An arginine projects from a helix of the target, a DUF4365 domain-containing protein from Bacteroidota, into a cluster of nanobody side chains. Nearby lie an acidic N-terminal loop and a short strand. Every structure and outcome here is computed, so a gain or loss reflects a prediction and never a measured affinity.

Target sequence: MNEEFDDIERLIIKEFEEFLSDVEIHGFSGDTTWTFQLKKRLAQLGDRLGYKVSVGGLGEDFAGEWMYDVVWFVEDEDGCLIKVPLIVESEWDKKYSGIKYDFEKLLIGNAERRLIICQAKGSEIENLFIKLENAIVKFQENKNDRFLIAVLNCNTDDEFHYRTFTKN

Starting nanobody: QVQLQESGGGSVQAGGSLRLSCVASGSIFSLLAMDWYRQAPGKQRELVAGISTEGSTIYGDFVKGRFTISRDNAKNTVYLQMDSLKPEDTAVYYCAAFLRVSPTIVKFYWGHGTQVTVSS

Predicted structure:
């Protein structure tokens, strides 16, 4: 299924595409560095959109880590949680079993949008999209959830592939 | 290749209004999601507003209802109506386009920018 990206997904994708450009310029390497940089960009984007952000390892400017790599959230004036626009997981293990573990954390989470960031060999990317979309379809507890799937082509490390999916 | 040209910038007193336009070439405008960004000296570019191919809109938090993005596909043009302008809105404003070039690959295009100056 090949849905059109919405406005928020377009902004997320822009951050990732700009990060890939920065990788070329600065020579960033390693899973920890990539995770840190992508988390930083997502946290700054959430902040610019007016959300509070939970994220680990980015200092005092954001709320600390809370269940997921990045969470965008909204509280009312009493500090009660009222909305979770985004939850994010990243997994660089190329094996589906590793990706599946982190993806299932997103399936059971309550949020408007879920983002998985992972990698695969170029020849495996379509199969990975199919597996993740099938997992979404089979999960019986979600309703009207939105997923963005970002897969780095690990043969080149310079090209993300994106698919979006809405569970009805 | 998409080329974008902004116009409508200029100087205005605080509280005033301006309307920016961005014309896209390349005959694929209906396939483009369109954004406005701004960049003040010494700051990063930040989202002002975006409009999807279907017309849904998003705004940066600082806009607070003062700006309105719209599109006219017949004229290959996206607009930014800016009302209640503040000195803090002084920046170069950039038009950007987002295009899906394959089922999973995207490209972004940028205009050259137009200066907006808001005096107190």
């Amino acid at each position: 299924m090949n849905e059109e990206f919405d406005d928020i997904e377009r902004l997320i994708i822009k951050e990732f595409e700009e990060f890939l450009s920065d990788v070329e310029i600065h020579g960033f390497s390693g899973d920890t560095t990539w995770t840190f940089q992508l988390k930083k960009r997502l946290a700054q984007l959430g902040d610019r959109l007016g959300y509070k952000v939970s994220v680990g390892g980015l200092g005092e400017d954001f709320a600390g880590e809370w269940m997921y790599d990045v969470v965008w959230f909204v509280e009312d004036e009493d500090g009660c949680l009222i909305k979770v626009p985004l939850i994010v997981e990243s997994e660089w293990d190329k094996k589906y079993s590793g990706i599946k573990y982190d993806f299932e954390k997103l399936l059971i989470g309550n949020a408007e949008r879920r983002l998985i960031i992972c990698q695969a060999k170029g020849s495996e990317i379509e199969n990975l999209f199919i597996k993740l979309e099938n997992a979404i379809v089979k999960f019986q507890e979600n309703k009207n959830d939105r997923f963005l799937i970002a897969v780095l082509n690990c043969n080149t490390d310079d090209e993300f592939h994106y698919r979006t999916f809405t569970k009805n | 290749q998409v080329q974008l040209q902004e116009s409508g910038g200029g100087s205005v007193q605080a509280g005033g209004s301006l309307r920016l336009s961005c014309v896209a070439s390349g005959s694929i405008f209906s396939l483009l999601a369109m954004d406005w960004y701004r960049q003040a000296p010494g700051k990063q570019r930040e989202l002002v507003a975006g409009i999807s191919t279907e017309g849904s809109t998003i705004y940066g938090d600082f806009v607070k209802g003062r700006f309105t993005i719209s599109r006219d596909n017949a004229k290959n043009t996206v607009y930014l109506q800016m009302d209640s302008l503040k000195p803090e809105d002084t920046a170069v404003y950039y038009c950007a386009a987002f295009l899906r070039v394959s089922p999973t690959i995207v490209k972004f295009y940028w205009g050259h920018g137009t200066q907006v100056t808001v005096s107190s």

Both chains are numbered sequentially, without an antibody numbering scheme. The arginine is target Arg10, which forms a salt bridge with nanobody Asp35 and lies against nanobody Ala33 and Phe98. The nanobody's CDR3 loop reaches across both the N-terminal loop and the strand. Each mutant is made from the running best and compared with it.

The first mutant, p.Phe108Tyr in CDR3, leaves predicted binding unchanged. Phenylalanine rests against target Ile13 and Lys14. Tyrosine keeps Lys14 and hydrogen-bonds to the backbone of target Arg10, but gives up Ile13. The polar gain may simply offset the nonpolar loss, and the starting design remains the running best.

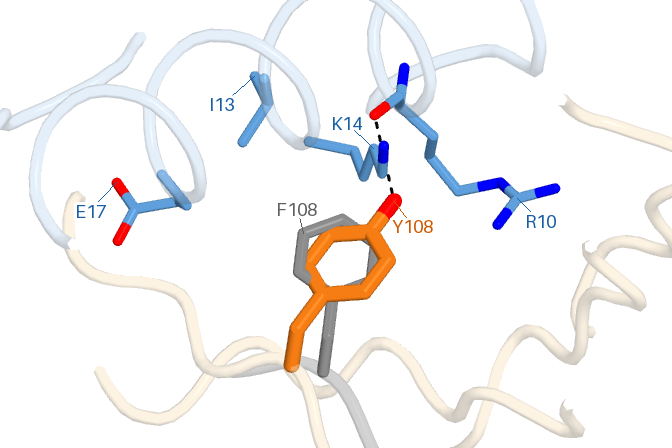
The site of p.Phe108Tyr, with the old side chain in gray, the new in orange, and target Arg10, Ile13, Lys14 and Glu17 in blue. Here and below, any dashes link polar atoms that lie close in one sampled model; a bond that most other predictions lack is treated as absent in the text.

Combining p.Asp35His in CDR1 with p.Ser56Asn in CDR2 brings a large predicted loss. Asp35 pairs with target Arg10, while Ser56 only grazes target Asp7. The mutant cannot be placed reliably on the target, so its contacts are unknown. Histidine lacks the negative charge that complements arginine, a plausible cause, but the two replacements cannot be separated. Neither is kept.

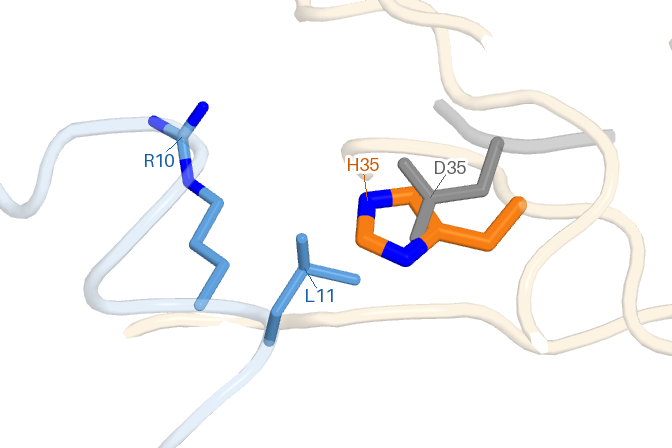
The replacement p.Asp35His beside target Arg10 and Leu11.

The CDR1 replacement p.Ile28Thr is favored by the calculation and becomes the running best. Neither isoleucine nor the smaller, more polar threonine makes a lasting contact with the target, so the contacts do not explain the gain. An indirect effect on the loop is possible.

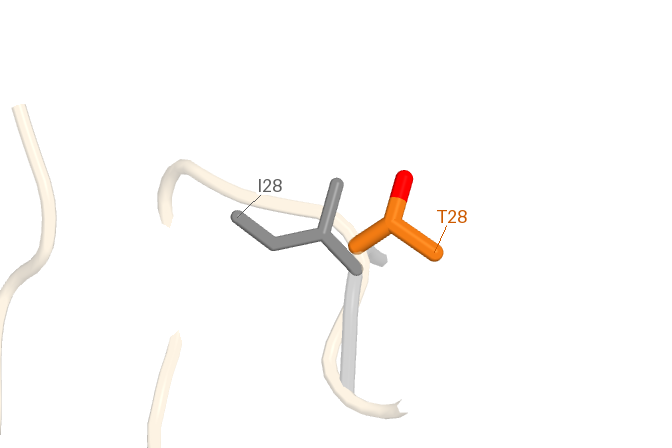
The site of p.Ile28Thr, with no target residue near enough to draw.

With p.Asp35Ser, predicted binding is weaker. Serine is short and neutral, and the salt bridge to target Arg10 disappears with nothing in its place. Farther away, nanobody Thr104 gains a contact with target Arg163, evidently too little to compensate. This single replacement suggests that the carboxylate matters, and Asp35 stays.

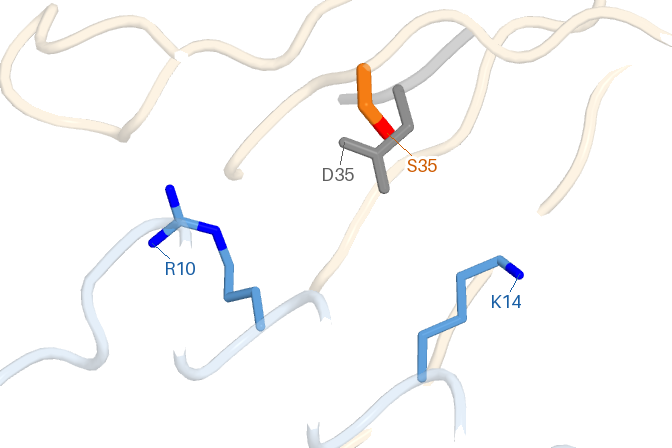
The replacement p.Asp35Ser near target Arg10 and Lys14.

On the Thr28 background, p.Phe108Tyr gives neither a predicted gain nor a loss. Phenylalanine here touches target Ile13, Lys14 and Glu17. Tyrosine retains only Lys14 of these, while adding its hydrogen bond to the Arg10 backbone. The exchange again appears even and is not adopted.

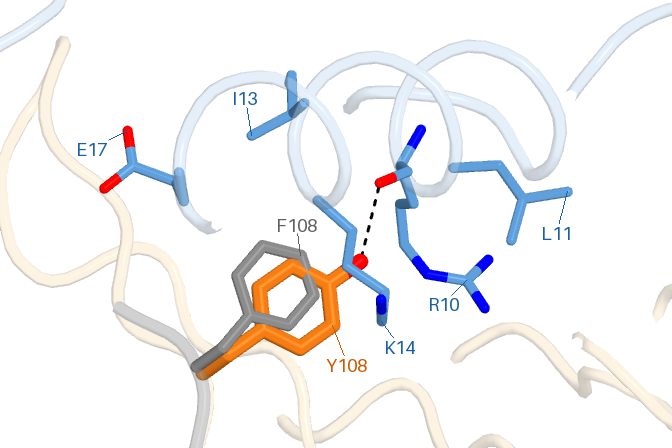
The replacement p.Phe108Tyr among target Arg10, Leu11, Ile13, Lys14 and Glu17.

The CDR3 mutant p.Phe98Met is predicted to bind about as well as the running best. The aromatic ring lies against target Phe5, Arg10 and Ile13, whereas flexible methionine meets only Arg10. Elsewhere, nanobody Ile58, Asp61 and Ile105 pick up contacts with target Ile8, Gly50 and Glu159, respectively, which may make up the difference. Phe98 is retained.

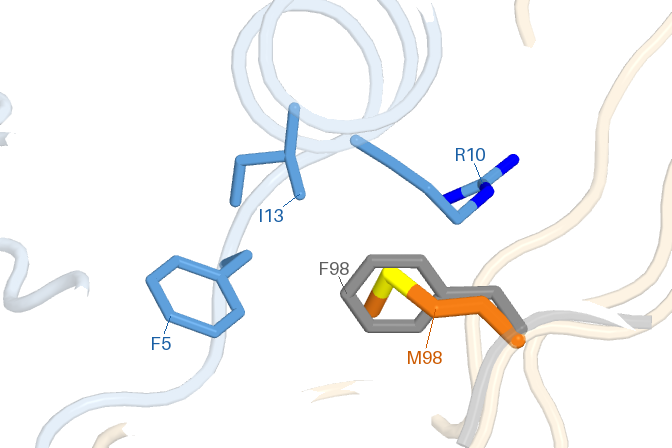
The replacement p.Phe98Met facing target Phe5, Arg10 and Ile13.

Also in CDR3, p.Arg100Gln is strongly disfavored by the calculation and is discarded. Arginine hydrogen-bonds to the backbone of target Glu3 and leans on target Phe5; with glutamine, no dependable model of the complex emerges. Glutamine can donate hydrogen bonds but is shorter and uncharged, so this acidic loop may call for a long, positive side chain.

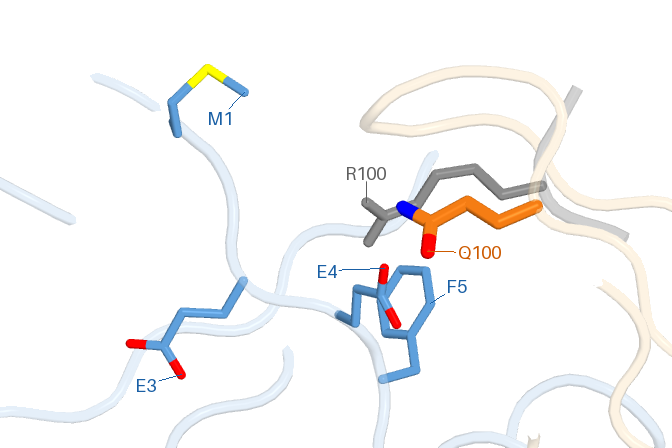
The replacement p.Arg100Gln beside target Met1, Glu3, Glu4 and Phe5.

Together, p.Ile51Thr in CDR2 and p.Pro103Asp in CDR3 yield a predicted gain. Position 51 stays marginal, brushing target Arg10 before and both Asp7 and Arg10 afterward. Pro103 scarcely reaches target Tyr162, but Asp103 forms a salt bridge with target Arg163 and a hydrogen bond with target Asn2, although it also approaches the like charge of target Glu126. Nanobody Asp61 and Ile105 gain contacts with target Gly50 and Glu159, respectively. The salt bridge is an attractive explanation, but neither replacement is tested alone. Both enter the running best.

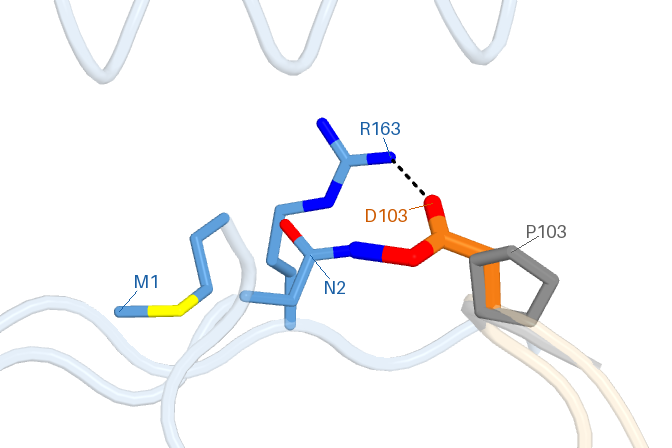
The replacement p.Pro103Asp with target Met1, Asn2 and Arg163.

The calculation disfavors p.Gly50Ser in the nanobody's CDR2. Glycine and serine both have only a glancing contact with target Arg10, yet the mutant loses the Asp35 salt bridge to that arginine, along with the contact between nanobody Ile58 and target Leu49. Adding a side chain may disturb the fit around Arg10. The glycine is kept.

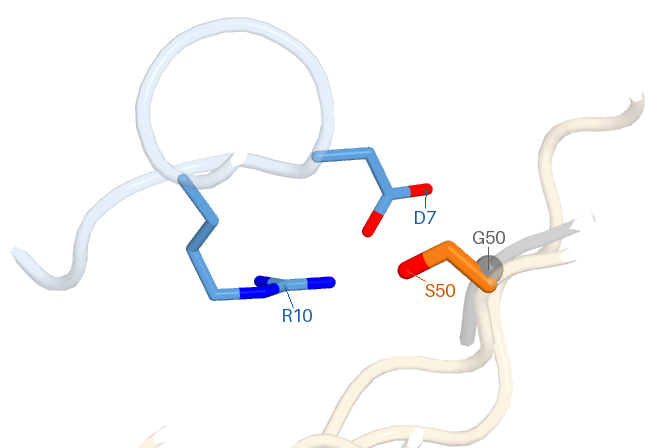
The replacement p.Gly50Ser near target Asp7 and Arg10.

Predicted binding is much weaker when p.Ser56Asn accompanies p.Thr104His in CDR3. Ser56 now hydrogen-bonds to target Asp7, and asparagine loses that bond, while nanobody Ile58 parts from target Leu11. Histidine preserves what Thr104 does, contacting target Phe129, hydrogen-bonding to His161 and pairing backbone to backbone with Tyr162, and it adds packing against Tyr162. The visible damage thus lies in CDR2, and Asn56 is common to both pairs that contain it and fare poorly, but its effect is never isolated. The pair is dropped.

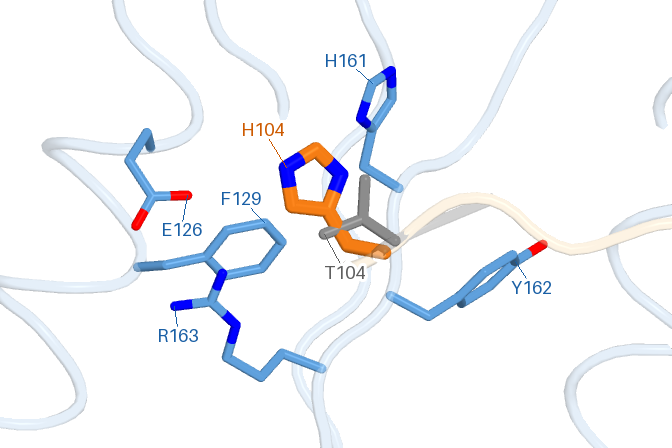
The replacement p.Thr104His amid target Glu126, Phe129, His161, Tyr162 and Arg163.

The mutant p.Arg100Lys shows no appreciable change in predicted binding and is not carried forward. Lysine keeps the contact with target Phe5 but loses the hydrogen bond to the Glu3 backbone. Set beside the glutamine result, this suggests that length and positive charge count for more than that particular bond.

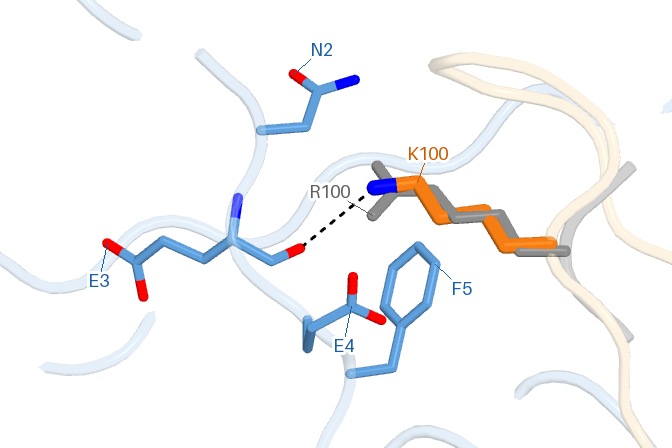
The replacement p.Arg100Lys alongside target Asn2, Glu3, Glu4 and Phe5.

A mutant carrying p.Thr57Arg in CDR2 and p.Phe98Glu is predicted to bind far worse. Beforehand, the backbone of Thr57 hydrogen-bonds to target Asp7, and Phe98 covers target Phe5, Arg10 and Ile13. Afterward, the binding arrangement is too uncertain to interpret. A charge beside Phe5 and Ile13 could be costly, as could a bulky residue at 57. The running best stands.

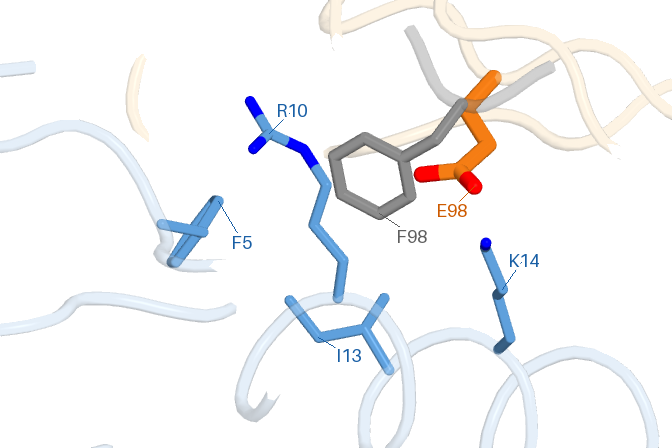
The replacement p.Phe98Glu with target Phe5, Arg10, Ile13 and Lys14.

The pair p.Tyr59Leu in CDR2 and p.Phe98Pro makes no clear difference to the prediction. Either residue at 59 only skims target Leu49. Proline, like methionine, keeps Arg10 but loses Phe5 and Ile13. Nanobody Val106 takes up those very residues, leaving target Glu17 and Tyr162. A neighbor can apparently cover the nonpolar patch when the ring is gone. Neither replacement is adopted.

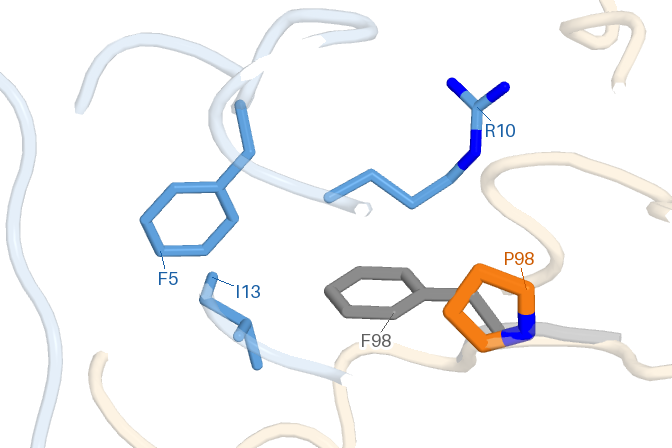
The replacement p.Phe98Pro opposite target Phe5, Arg10 and Ile13.

Predicted binding is stronger with p.Leu32Arg in CDR1. Leucine has no persistent partner on the target, whereas arginine forms a salt bridge with target Glu4. Its reach and charge probably turn an idle position into a useful one beside the acidic loop. This mutant becomes the running best.

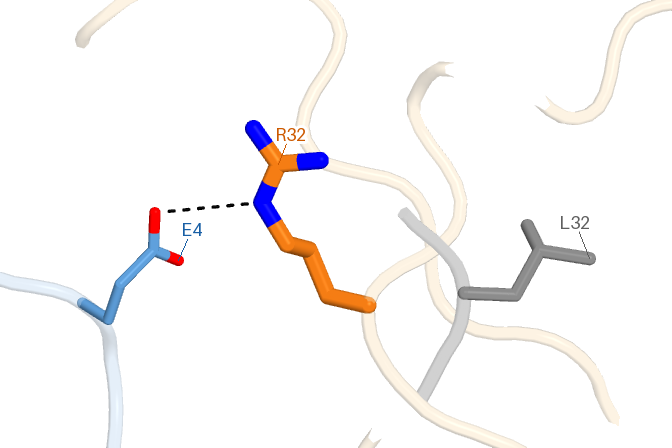
The replacement p.Leu32Arg and target Glu4.

With Arg32 in place, p.Phe108Tyr is neutral in the calculation. Phenylalanine spans target Arg10, Ile13, Lys14 and Glu17, while tyrosine touches Lys14 and bonds to the Arg10 backbone. An added hydrogen bond need not help when it comes at the expense of packing, and Phe108 remains.

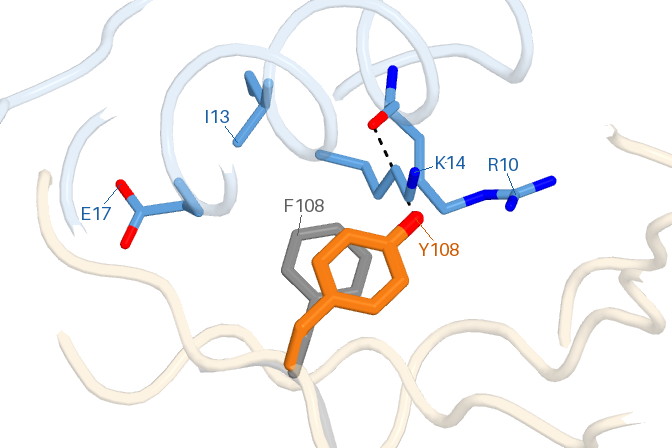
The replacement p.Phe108Tyr against target Arg10, Ile13, Lys14 and Glu17.

The nanobody replacement p.Gly50Ala produces a large predicted loss and is set aside. The faint contact at this position shifts from target Arg10 to Asp7. The backbone of nanobody Thr51 gains a hydrogen bond to Arg10, but distant nanobody Arg100 loses a salt bridge with target Glu4. As with serine, a small addition seems to unsettle the wider interface, although the contacts do not explain why alanine costs more.

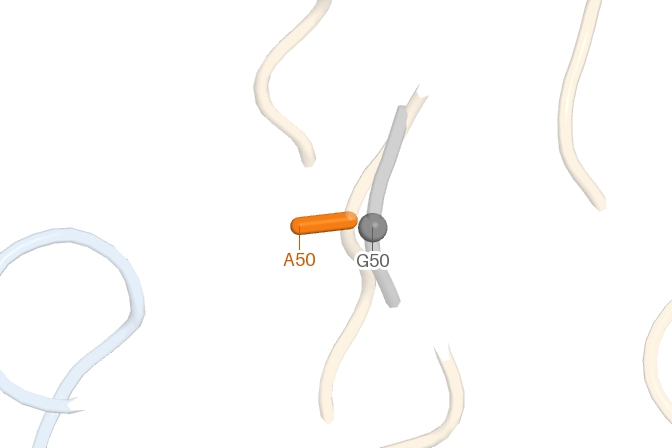
The site of p.Gly50Ala, where no target residue lies close enough to be shown.

The mutant p.Thr57Tyr is heavily disfavored by the calculation. Threonine at this stage only grazes target Asp7, and tyrosine makes a backbone hydrogen bond to it. However, nanobody Asp61 loses its backbone pairing with target Arg48, and Arg100 loses its salt bridge with target Glu4. The bulky ring may shift the whole nanobody, consistent with the earlier pair containing Arg57. Thr57 is retained.

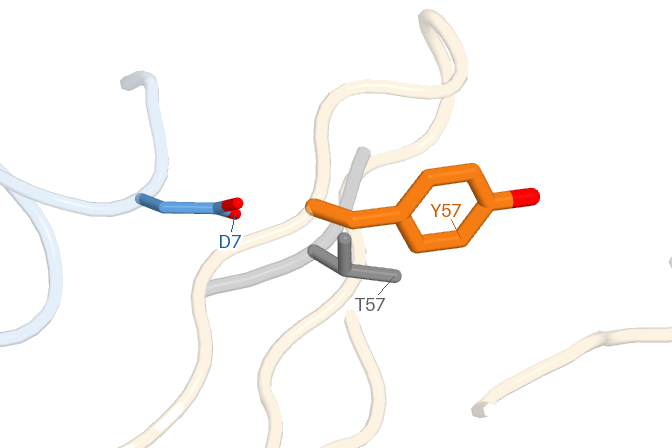
The replacement p.Thr57Tyr next to target Asp7.

The best design overall carries p.Ile28Thr, p.Leu32Arg, p.Ile51Thr and p.Pro103Asp. It is predicted to bind far better than the starting nanobody, and its interface is modelled with confidence.

Final nanobody: QVQLQESGGGSVQAGGSLRLSCVASGSTFSLRAMDWYRQAPGKQRELVAGTSTEGSTIYGDFVKGRFTISRDNAKNTVYLQMDSLKPEDTAVYYCAAFLRVSDTIVKFYWGHGTQVTVSS

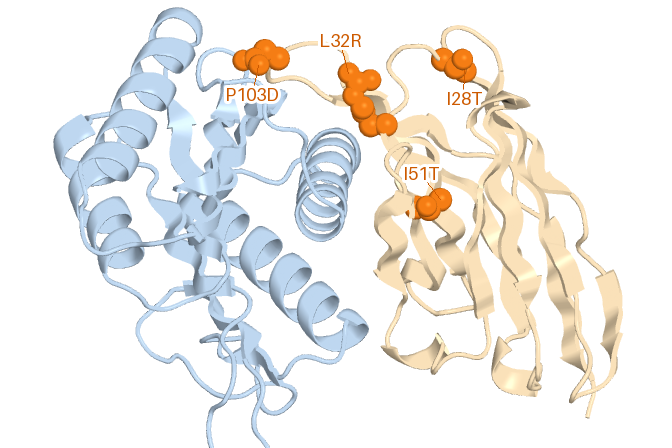
The final complex, with the target in pale blue, the nanobody in pale orange, and side chains that differ from the start as orange spheres.

The predictions favor a binder that answers this target's charges. Target Arg10 calls for a carboxylate at nanobody position 35, with glycine at 50 nearby. The acidic loop around target Glu4 suits arginine at 32 and arginine or lysine at 100. Aspartate at 103 complements target Arg163, although its benefit is seen only together with Thr51. Threonine is preferred to isoleucine at 28 for reasons the contacts leave open.

Between the charges, the modelled interface rests on nonpolar and backbone contacts. Nanobody Ile58 lies against target Leu11 and Leu49, and Thr104 pairs with the target strand at Tyr162. Position 108 accepts phenylalanine or tyrosine beside target Lys14, and 98 tolerates nonpolar side chains of quite different shapes. The predictions argue against removing the charge at 35 or 100, adding even a small side chain at 50, or placing a bulky one at 57. Asn56, His104 and Glu98 also warrant caution, though each is disfavored only as part of a pair.